Nanobody recognition of a UspA domain protein

The surface covered by this nanobody lies on a UspA domain protein from Sulfolobaceae, where a β-strand runs beside a helix. The strand offers backbone groups for hydrogen bonding and a mixture of charged and nonpolar side chains, and the helix adds a largely aliphatic patch.

Target sequence: MYKKLLVGYDGSEQARKALLHAIQLAKLHSSKVVAVEAIDSDHFVIEGYYREDHVKIKERIMAHTEDIKRISHEHGIDVEFKVARGPPDQVISKFAEEEDVDLIVLGTRGFKGLKKVFLGSVSSSVAERTKRPVLVVK

Starting nanobody: QLQLVESGGGLVQAGGSLRLSCTASGSTFQMGWFRQGPGKEREFVASIDWFWDSTYYADSVKGRFTISRDNAKNTLYLQMNSLKSEDTAVYYCAANDYFSTPPTFDHWGKGTRVTVSS

Folding the sequences together gives this model.
Amino acid sequence: MYKKLLVGYDGSEQARKALLHAIQLAKLHSSKVVAVEAIDSDHFVIEGYYREDHVKIKERIMAHTEDIKRISHEHGIDVEFKVARGPPDQVISKFAEEEDVDLIVLGTRGFKGLKKVFLGSVSSSVAERTKRPVLVVK
Amino acid sequence: QLQLVESGGGLVQAGGSLRLSCTASGSTFQMGWFRQGPGKEREFVASIDWFWDSTYYADSVKGRFTISRDNAKNTLYLQMNSLKSEDTAVYYCAANDYFSTPPTFDHWGKGTRVTVSS
Repeated sequence: MYKKLLVGYDGSEQARKALLHAIQLAKLHSSKVVAVEAIDSDHFVIEGYYREDHVKIKERIMAHTEDIKRISHEHGIDVEFKVARGPPDQVISKFAEEEDVDLIVLGTRGFKGLKKVFLGSVSSSVAERTKRPVLVVK
Repeated sequence: QLQLVESGGGLVQAGGSLRLSCTASGSTFQMGWFRQGPGKEREFVASIDWFWDSTYYADSVKGRFTISRDNAKNTLYLQMNSLKSEDTAVYYCAANDYFSTPPTFDHWGKGTRVTVSS
């Protein structure tokens, strides 16, 4: 059990906490860890008109890649990082199925600037979409 | 289903040039070329990511091979110059509809044969 863990990642502190929790589980179970980030598909048009949006997304994904590398090195657990276009709940659920993961680990996400929601829309939607266990890290 | 179709293989003299093409049936993020020579395991040749236009080459082909893509035609190219007999192989196109680090490739073409005669 817990041979492969999938973590939703967006560079937020909540996602970082979820990744660290998954790393601790991976140490205990000798698990593989895959971090997954979704990018809104509206920013992935294969035409030159959207070059500026691609630069900003590239910079963000490069920064997130370096964060994951640093965390992986610091804790001694290899973390694979994957990025796909699409709504986060669909992307996370798709990779969980394709990677045949034992557990999906997500951070809580409130509305921006609001701390009233205990479970974000992405983690709720992922839990509804998948039959795989979901762990939400507060 | 993402499908990949290679073309452009053939017989060529050492020192010559050849251009391989690979057409994808759907969206791709990462595309690359691999090859398998006689009695050898499949090896990496070159890759390009759609998102960053970053190119990567195996040491054995650096300076001789150029990978490129045409997004309008959804086509990957490999320009092979200064060909050597050790470049004889079946060349495979590979792709994914996601970006990954480290790179992985889930979709493969059937390959196109390149034979370099001395």

Residues are numbered sequentially along each chain, without an antibody numbering scheme. Every structure here is predicted, and every effect rests on a computed score for the interface rather than on a measurement.

In the starting design, binder Phe99 and Thr101 pair their backbones with target Val83 and Phe81, while binder Tyr98 lies against target Lys82, Ala84 and Phe95. Binder Trp50, Phe51 and Trp52 meet the target between His54 and Ile61. Each variant is compared with the parent, meaning the best design up to that point.

1. S100Y, made in the starting design, is computed to be unfavorable. Binder Ser100 rests against target Lys82, between the residues that pair with the target strand. With tyrosine there, the nanobody cannot be placed with confidence, so its contacts are unknown. A large ring may be hard to accommodate where the backbones approach so closely. Serine stays.

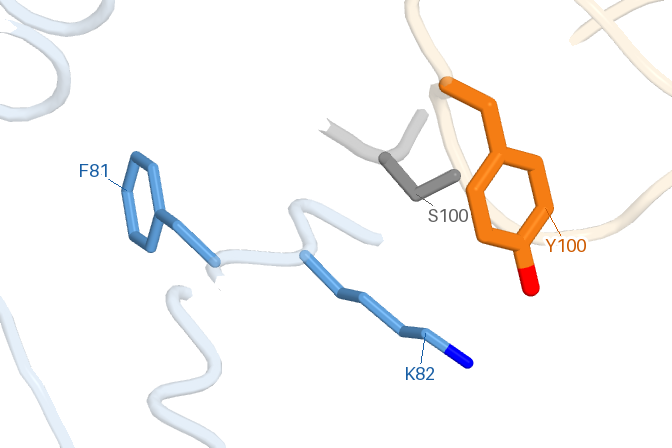
Binder substitution S100Y beside target Phe81 and Lys82, with the old side chain in gray, the new one in orange and target residues in blue. The close-ups each come from a single predicted structure, whose polar contacts are dashed; the text follows the consensus of the predictions, so the two can differ.

2. W50K leaves the score essentially unchanged. The binder's tryptophan lies against target His54, whereas the flexible lysine finds no lasting partner. Losing the ring at so little cost suggests that its contact with His54 contributes little in this parent. The substitution is not carried forward.

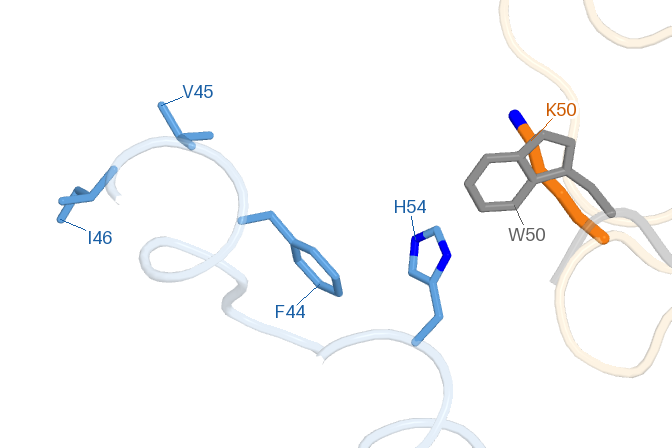
Binder substitution W50K, with target Phe44, Val45, Ile46 and His54.

3. T104Q is neutral in the calculation. Binder Thr104 only grazes target Glu80 and Lys82, and the longer glutamine reaches Lys82 with a hydrogen bond. An exposed hydrogen bond often does little more than replace bonds to water, which may be why this one brings no advantage. The parent is retained.

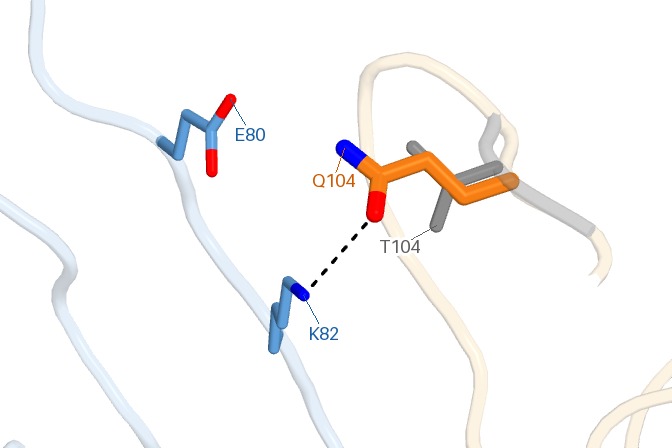
Binder substitution T104Q near target Glu80 and Lys82.

4. With D53Q, the variant is about level with the parent by the score. Neither aspartate nor glutamine at binder position 53 holds a persistent contact with the target in these models, so removing the negative charge appears to disturb nothing. Asp53 remains.

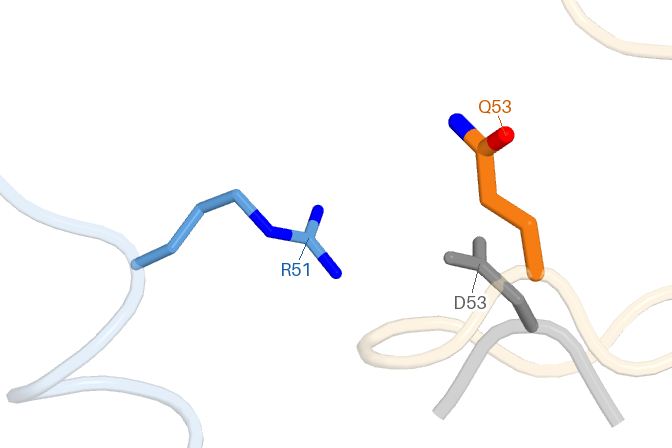
Binder substitution D53Q, shown with target Arg51.

5. P102S is disfavored by the calculation. Binder Pro102 makes only a glancing contact with target Glu80, and the serine variant has no reliable predicted placement. So small a contact does not explain the result. One possibility is that serine gives up the rigidity of proline without supplying an interaction in return. The starting design is still the parent.

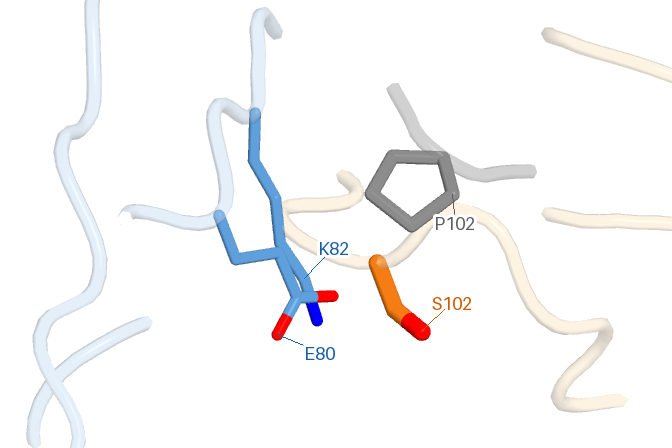
Binder substitution P102S, overlaid on the parent's pose, with target Glu80 and Lys82.

6. F51L is computed to be favorable. Binder Phe51 contacts target Ile57 and Lys58, while leucine keeps Lys58 and settles farther along the helix, against Ile61 and Met62. Neighboring binder Trp50 also comes to rest on Lys58. The smaller, branched side chain probably fits this aliphatic surface better than a flat ring does. This variant becomes the parent.

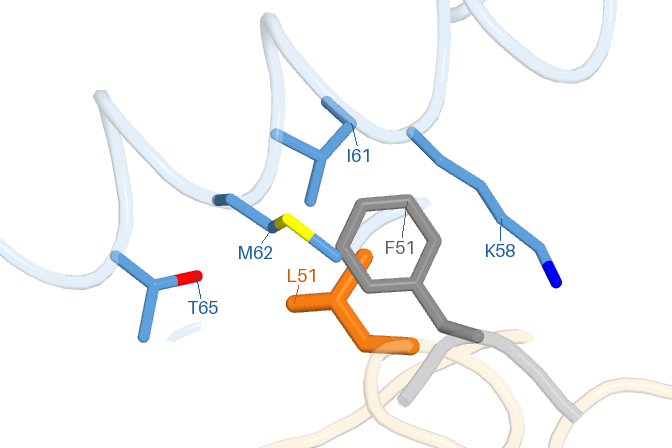
Binder substitution F51L, with the earlier binder overlaid on the new pose, beside target Lys58, Ile61, Met62 and Thr65.

7. P102R is superior by the score. Where proline merely brushes target Glu80, arginine lies along it and forms a salt bridge with target Asp78. Elsewhere, binder Ser100 gains a hydrogen bond to Glu80, binder Thr101 gains one to the backbone of target Phe81, and binder Asp97 recovers a salt bridge with target Lys94 seen in the starting design. A long, positive side chain suits this acidic patch and may steady the whole paired segment. Arg102 is carried forward.

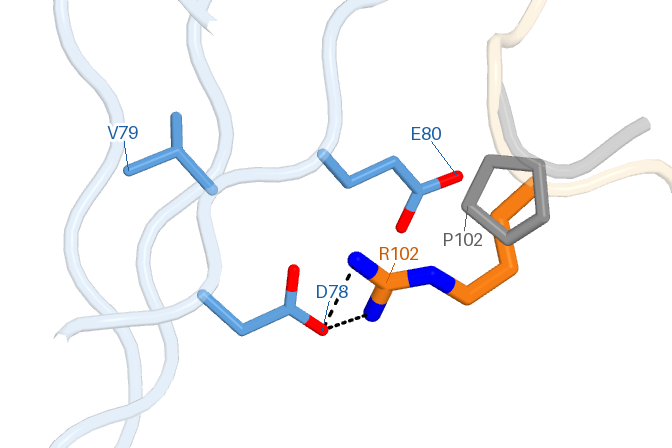
Binder substitution P102R beside target Asp78, Val79 and Glu80.

8. The calculation disfavors Y98W. Binder Tyr98 spans target Lys82, Ala84 and Phe95. Tryptophan retains Lys82 and Phe95 but loses Ala84, and the salt bridge from binder Asp97 to target Lys94 disappears as well. The broader indole seems to sit less snugly on this patch and may displace its neighbor. Tyrosine is kept.

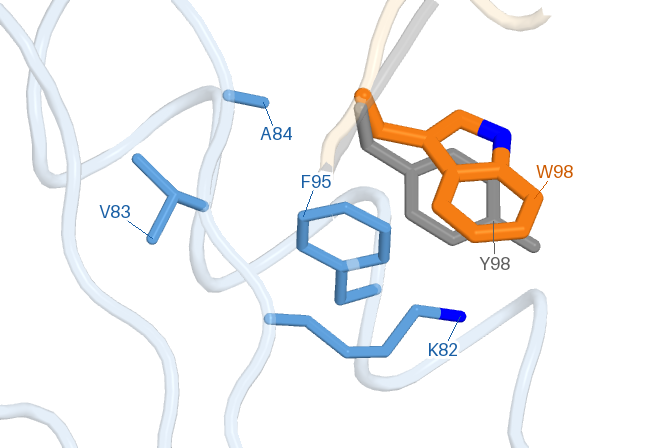
Binder substitution Y98W, with target Lys82, Val83, Ala84 and Phe95.

9. F29M and R102H, made together, are favored by the calculation. Binder Phe29 touches target Ile39, Ala84 and Arg85, of which methionine keeps only Arg85. Binder His102 replaces the salt bridge to target Asp78 with a hydrogen bond and lies against both Asp78 and Glu80. Binder Asp106 also comes near the like-charged target Glu98. These contacts do not readily explain the gain, and neither substitution can be credited alone. Both enter the parent.

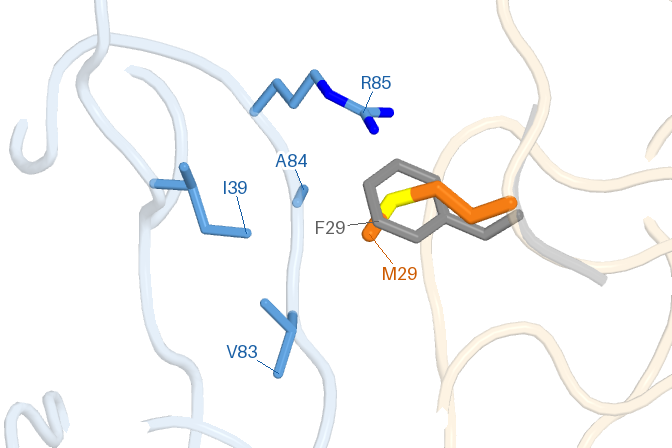
Binder substitution F29M among target Ile39, Val83, Ala84 and Arg85.

10. M29I is inferior to the new parent by the score. Binder Met29 leans on target Arg85, whereas isoleucine loses that contact and only skims target Val83. Both side chains are nonpolar and similar in volume, so shape is the likely difference: isoleucine branches next to the backbone and has a shorter reach. Methionine stays.

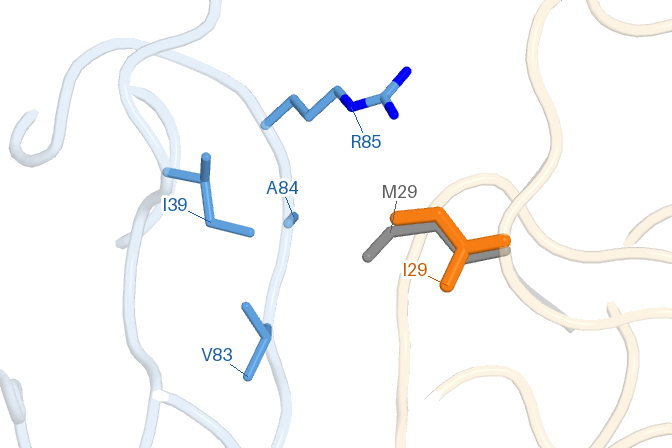
Binder substitution M29I, with target Ile39, Val83, Ala84 and Arg85.

11. S100Y, now made in the current parent, is computed to be strongly unfavorable. Here binder Ser100 hydrogen-bonds to target Glu80 as well as touching Lys82, and the tyrosine variant again yields no trustworthy arrangement of the complex. Tyrosine also carries a hydroxyl, but presumably holds it too far out, on too bulky a ring, to stand in for serine. The parent is unchanged.

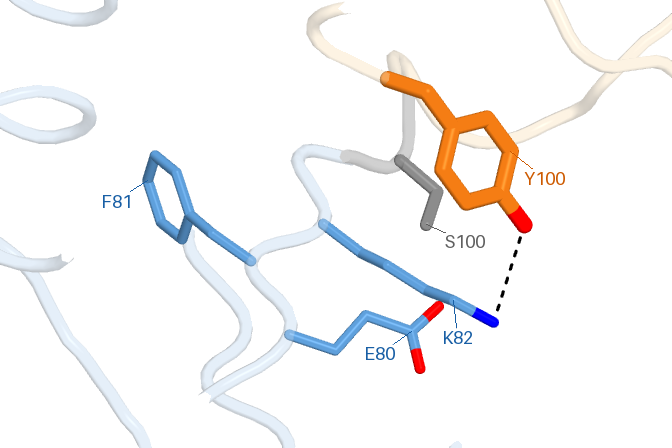
Binder substitution S100Y beside target Glu80, Phe81 and Lys82.

12. The pair S27D and F99D is heavily disfavored by the calculation. Binder Asp27 turns a marginal contact with target Arg85 into close packing and a salt bridge, and binder Asp99 keeps the backbone hydrogen bond with target Val83 but loses the ring's packing against it. The nanobody also shifts. Its Met29 gains target Val83 and Ala84, its Trp50 leaves target Lys58 for a backbone hydrogen bond with His54, and its Leu51 loses target Met62. A carboxylate on a nonpolar surface is a plausible cause, although the substitutions are not tested separately. Neither is kept.

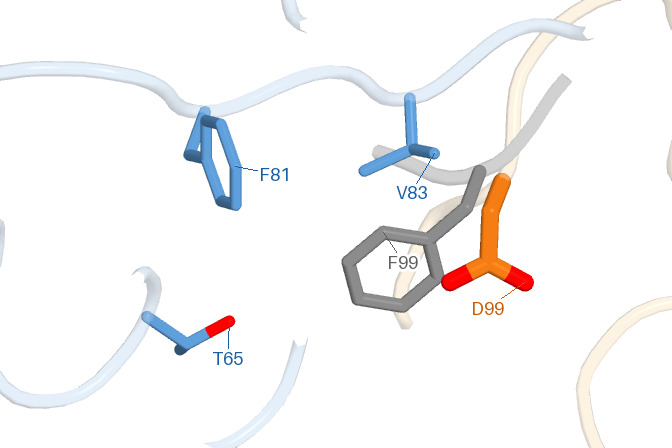
Binder substitution F99D near target Thr65, Phe81 and Val83.

13. W50D combined with S100R is far inferior by the score. In the parent, binder Trp50 lies against target Ile39 and Lys58 and makes a backbone hydrogen bond with Lys58, while binder Ser100 engages target Glu80 and Lys82. The variant's placement is too uncertain for contacts to be assigned. Lost packing at position 50, crowding at position 100, or both could be responsible. The parent stands.

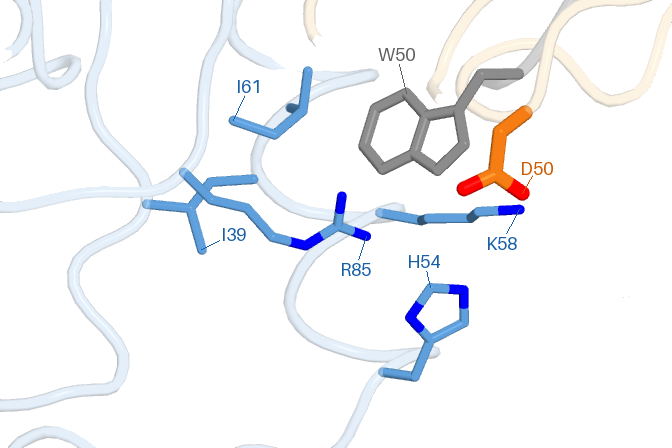
Binder substitution W50D, overlaid on the parent's pose, with target Ile39, His54, Lys58, Ile61 and Arg85.

14. The calculation favors F99W. Like phenylalanine, binder Trp99 pairs its backbone with target Val83 and rests against that residue, but the larger ring also reaches target Phe81. The gain probably comes from covering more nonpolar surface while leaving the strand pairing intact, a reading consistent with the poor result of the variant containing Asp99. Trp99 joins the parent.

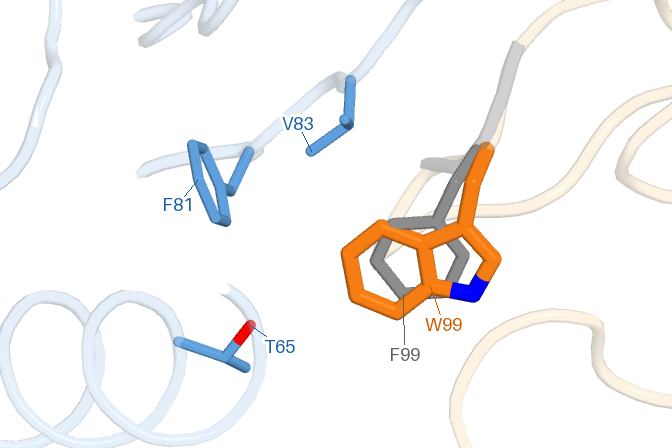
Binder substitution F99W, with target Thr65, Phe81 and Val83.

15. W52G is computed to be unfavorable. Binder Trp52 covers target Met62, which glycine scarcely reaches, and a new contact between binder Trp50 and target Ile61 does not make up the difference. Removing the side chain likely uncovers part of the helix and may also loosen the binder's loop. Tryptophan is retained.

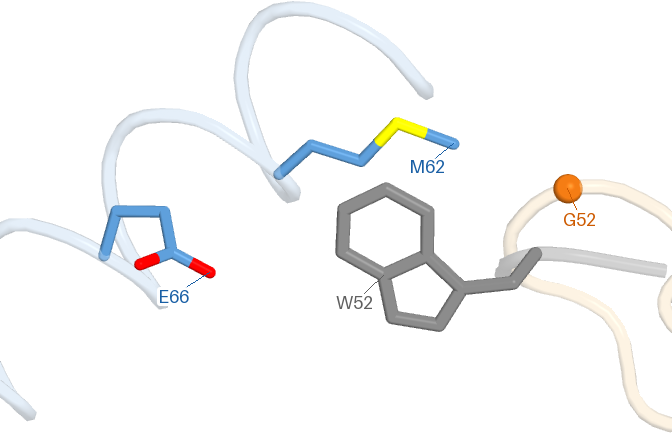
Binder substitution W52G beside target Met62 and Glu66.

16. T101G is strongly disfavored by the calculation. Binder Thr101 pairs backbone to backbone with target Phe81, bonds to that same backbone through its hydroxyl, and nestles against the residue. No dependable pose emerges with glycine. Its main chain could still pair in principle, which suggests that the side-chain contacts of threonine, or its preference for an extended strand, hold this segment in place. Thr101 stays.

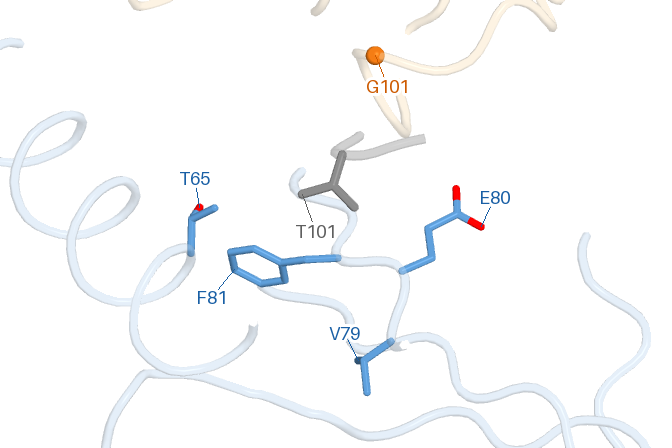
Binder substitution T101G, overlaid on the parent's pose, with target Thr65, Val79, Glu80 and Phe81.

17. By the score, W52F is inferior to the parent. Phenylalanine at binder position 52 contacts target Met62 just as tryptophan does, so no lost partner explains the result. Taken with the glycine variant, it suggests that the broader indole covers the methionine more effectively. The substitution is not adopted.

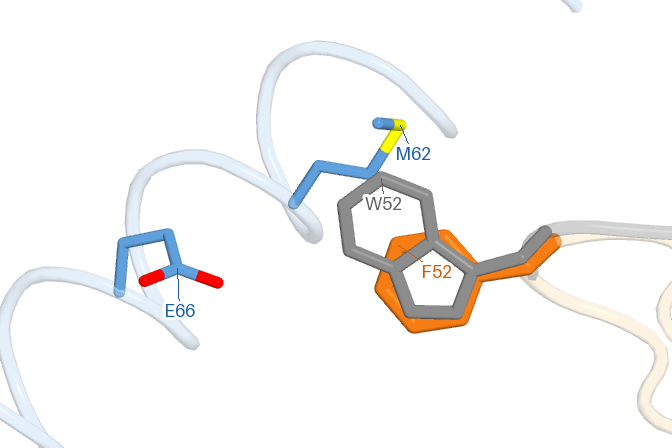
Binder substitution W52F, with target Met62 and Glu66.

The best design overall is variant 14, which differs from the start by F29M, F51L, F99W and P102H. It is far superior to the starting nanobody by the score, and its interface is predicted with confidence.

Final nanobody: QLQLVESGGGLVQAGGSLRLSCTASGSTMQMGWFRQGPGKEREFVASIDWLWDSTYYADSVKGRFTISRDNAKNTLYLQMNSLKSEDTAVYYCAANDYWSTHPTFDHWGKGTRVTVSS

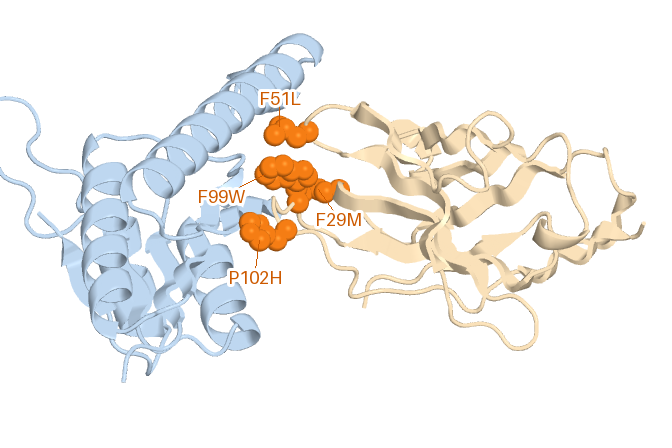
The whole final complex, with the target in pale blue, the binder in pale orange and the side chains that differ from the start as orange spheres.

Against this target, the predictions favor a binder that pairs with the strand at target Phe81 and Val83 and fits the side chains around it. Binder positions 98 to 102 carry this part of the interface. Tyrosine is preferred to tryptophan at 98, over target Lys82, Ala84 and Phe95, whereas tryptophan is preferred to phenylalanine at 99. Position 100 suits a small serine that bonds to target Glu80, and position 101 a threonine that bonds to the target backbone. At 102, the favored designs have a hydrogen-bond donor long enough to reach target Asp78, either arginine or, in combination with binder Met29, histidine.

On the helix, the predictions favor leucine at binder position 51, against target Lys58, Ile61 and Met62, and tryptophan at 52, over Met62. Binder Trp50 and Asp53 both engage Lys58 in the final model, the latter through a salt bridge, though neither is shown to be essential. At binder position 29, methionine is preferred to isoleucine for reaching target Arg85.

The predictions argue against bulk at binder position 100, glycine at 101, serine at 102 and smaller side chains at 52. Aspartate at 50 or 99 is also suspect, although each appears only alongside another substitution. An added polar contact at the rim is not enough in itself, and the favored designs keep both the strand pairing and the nonpolar packing beside it.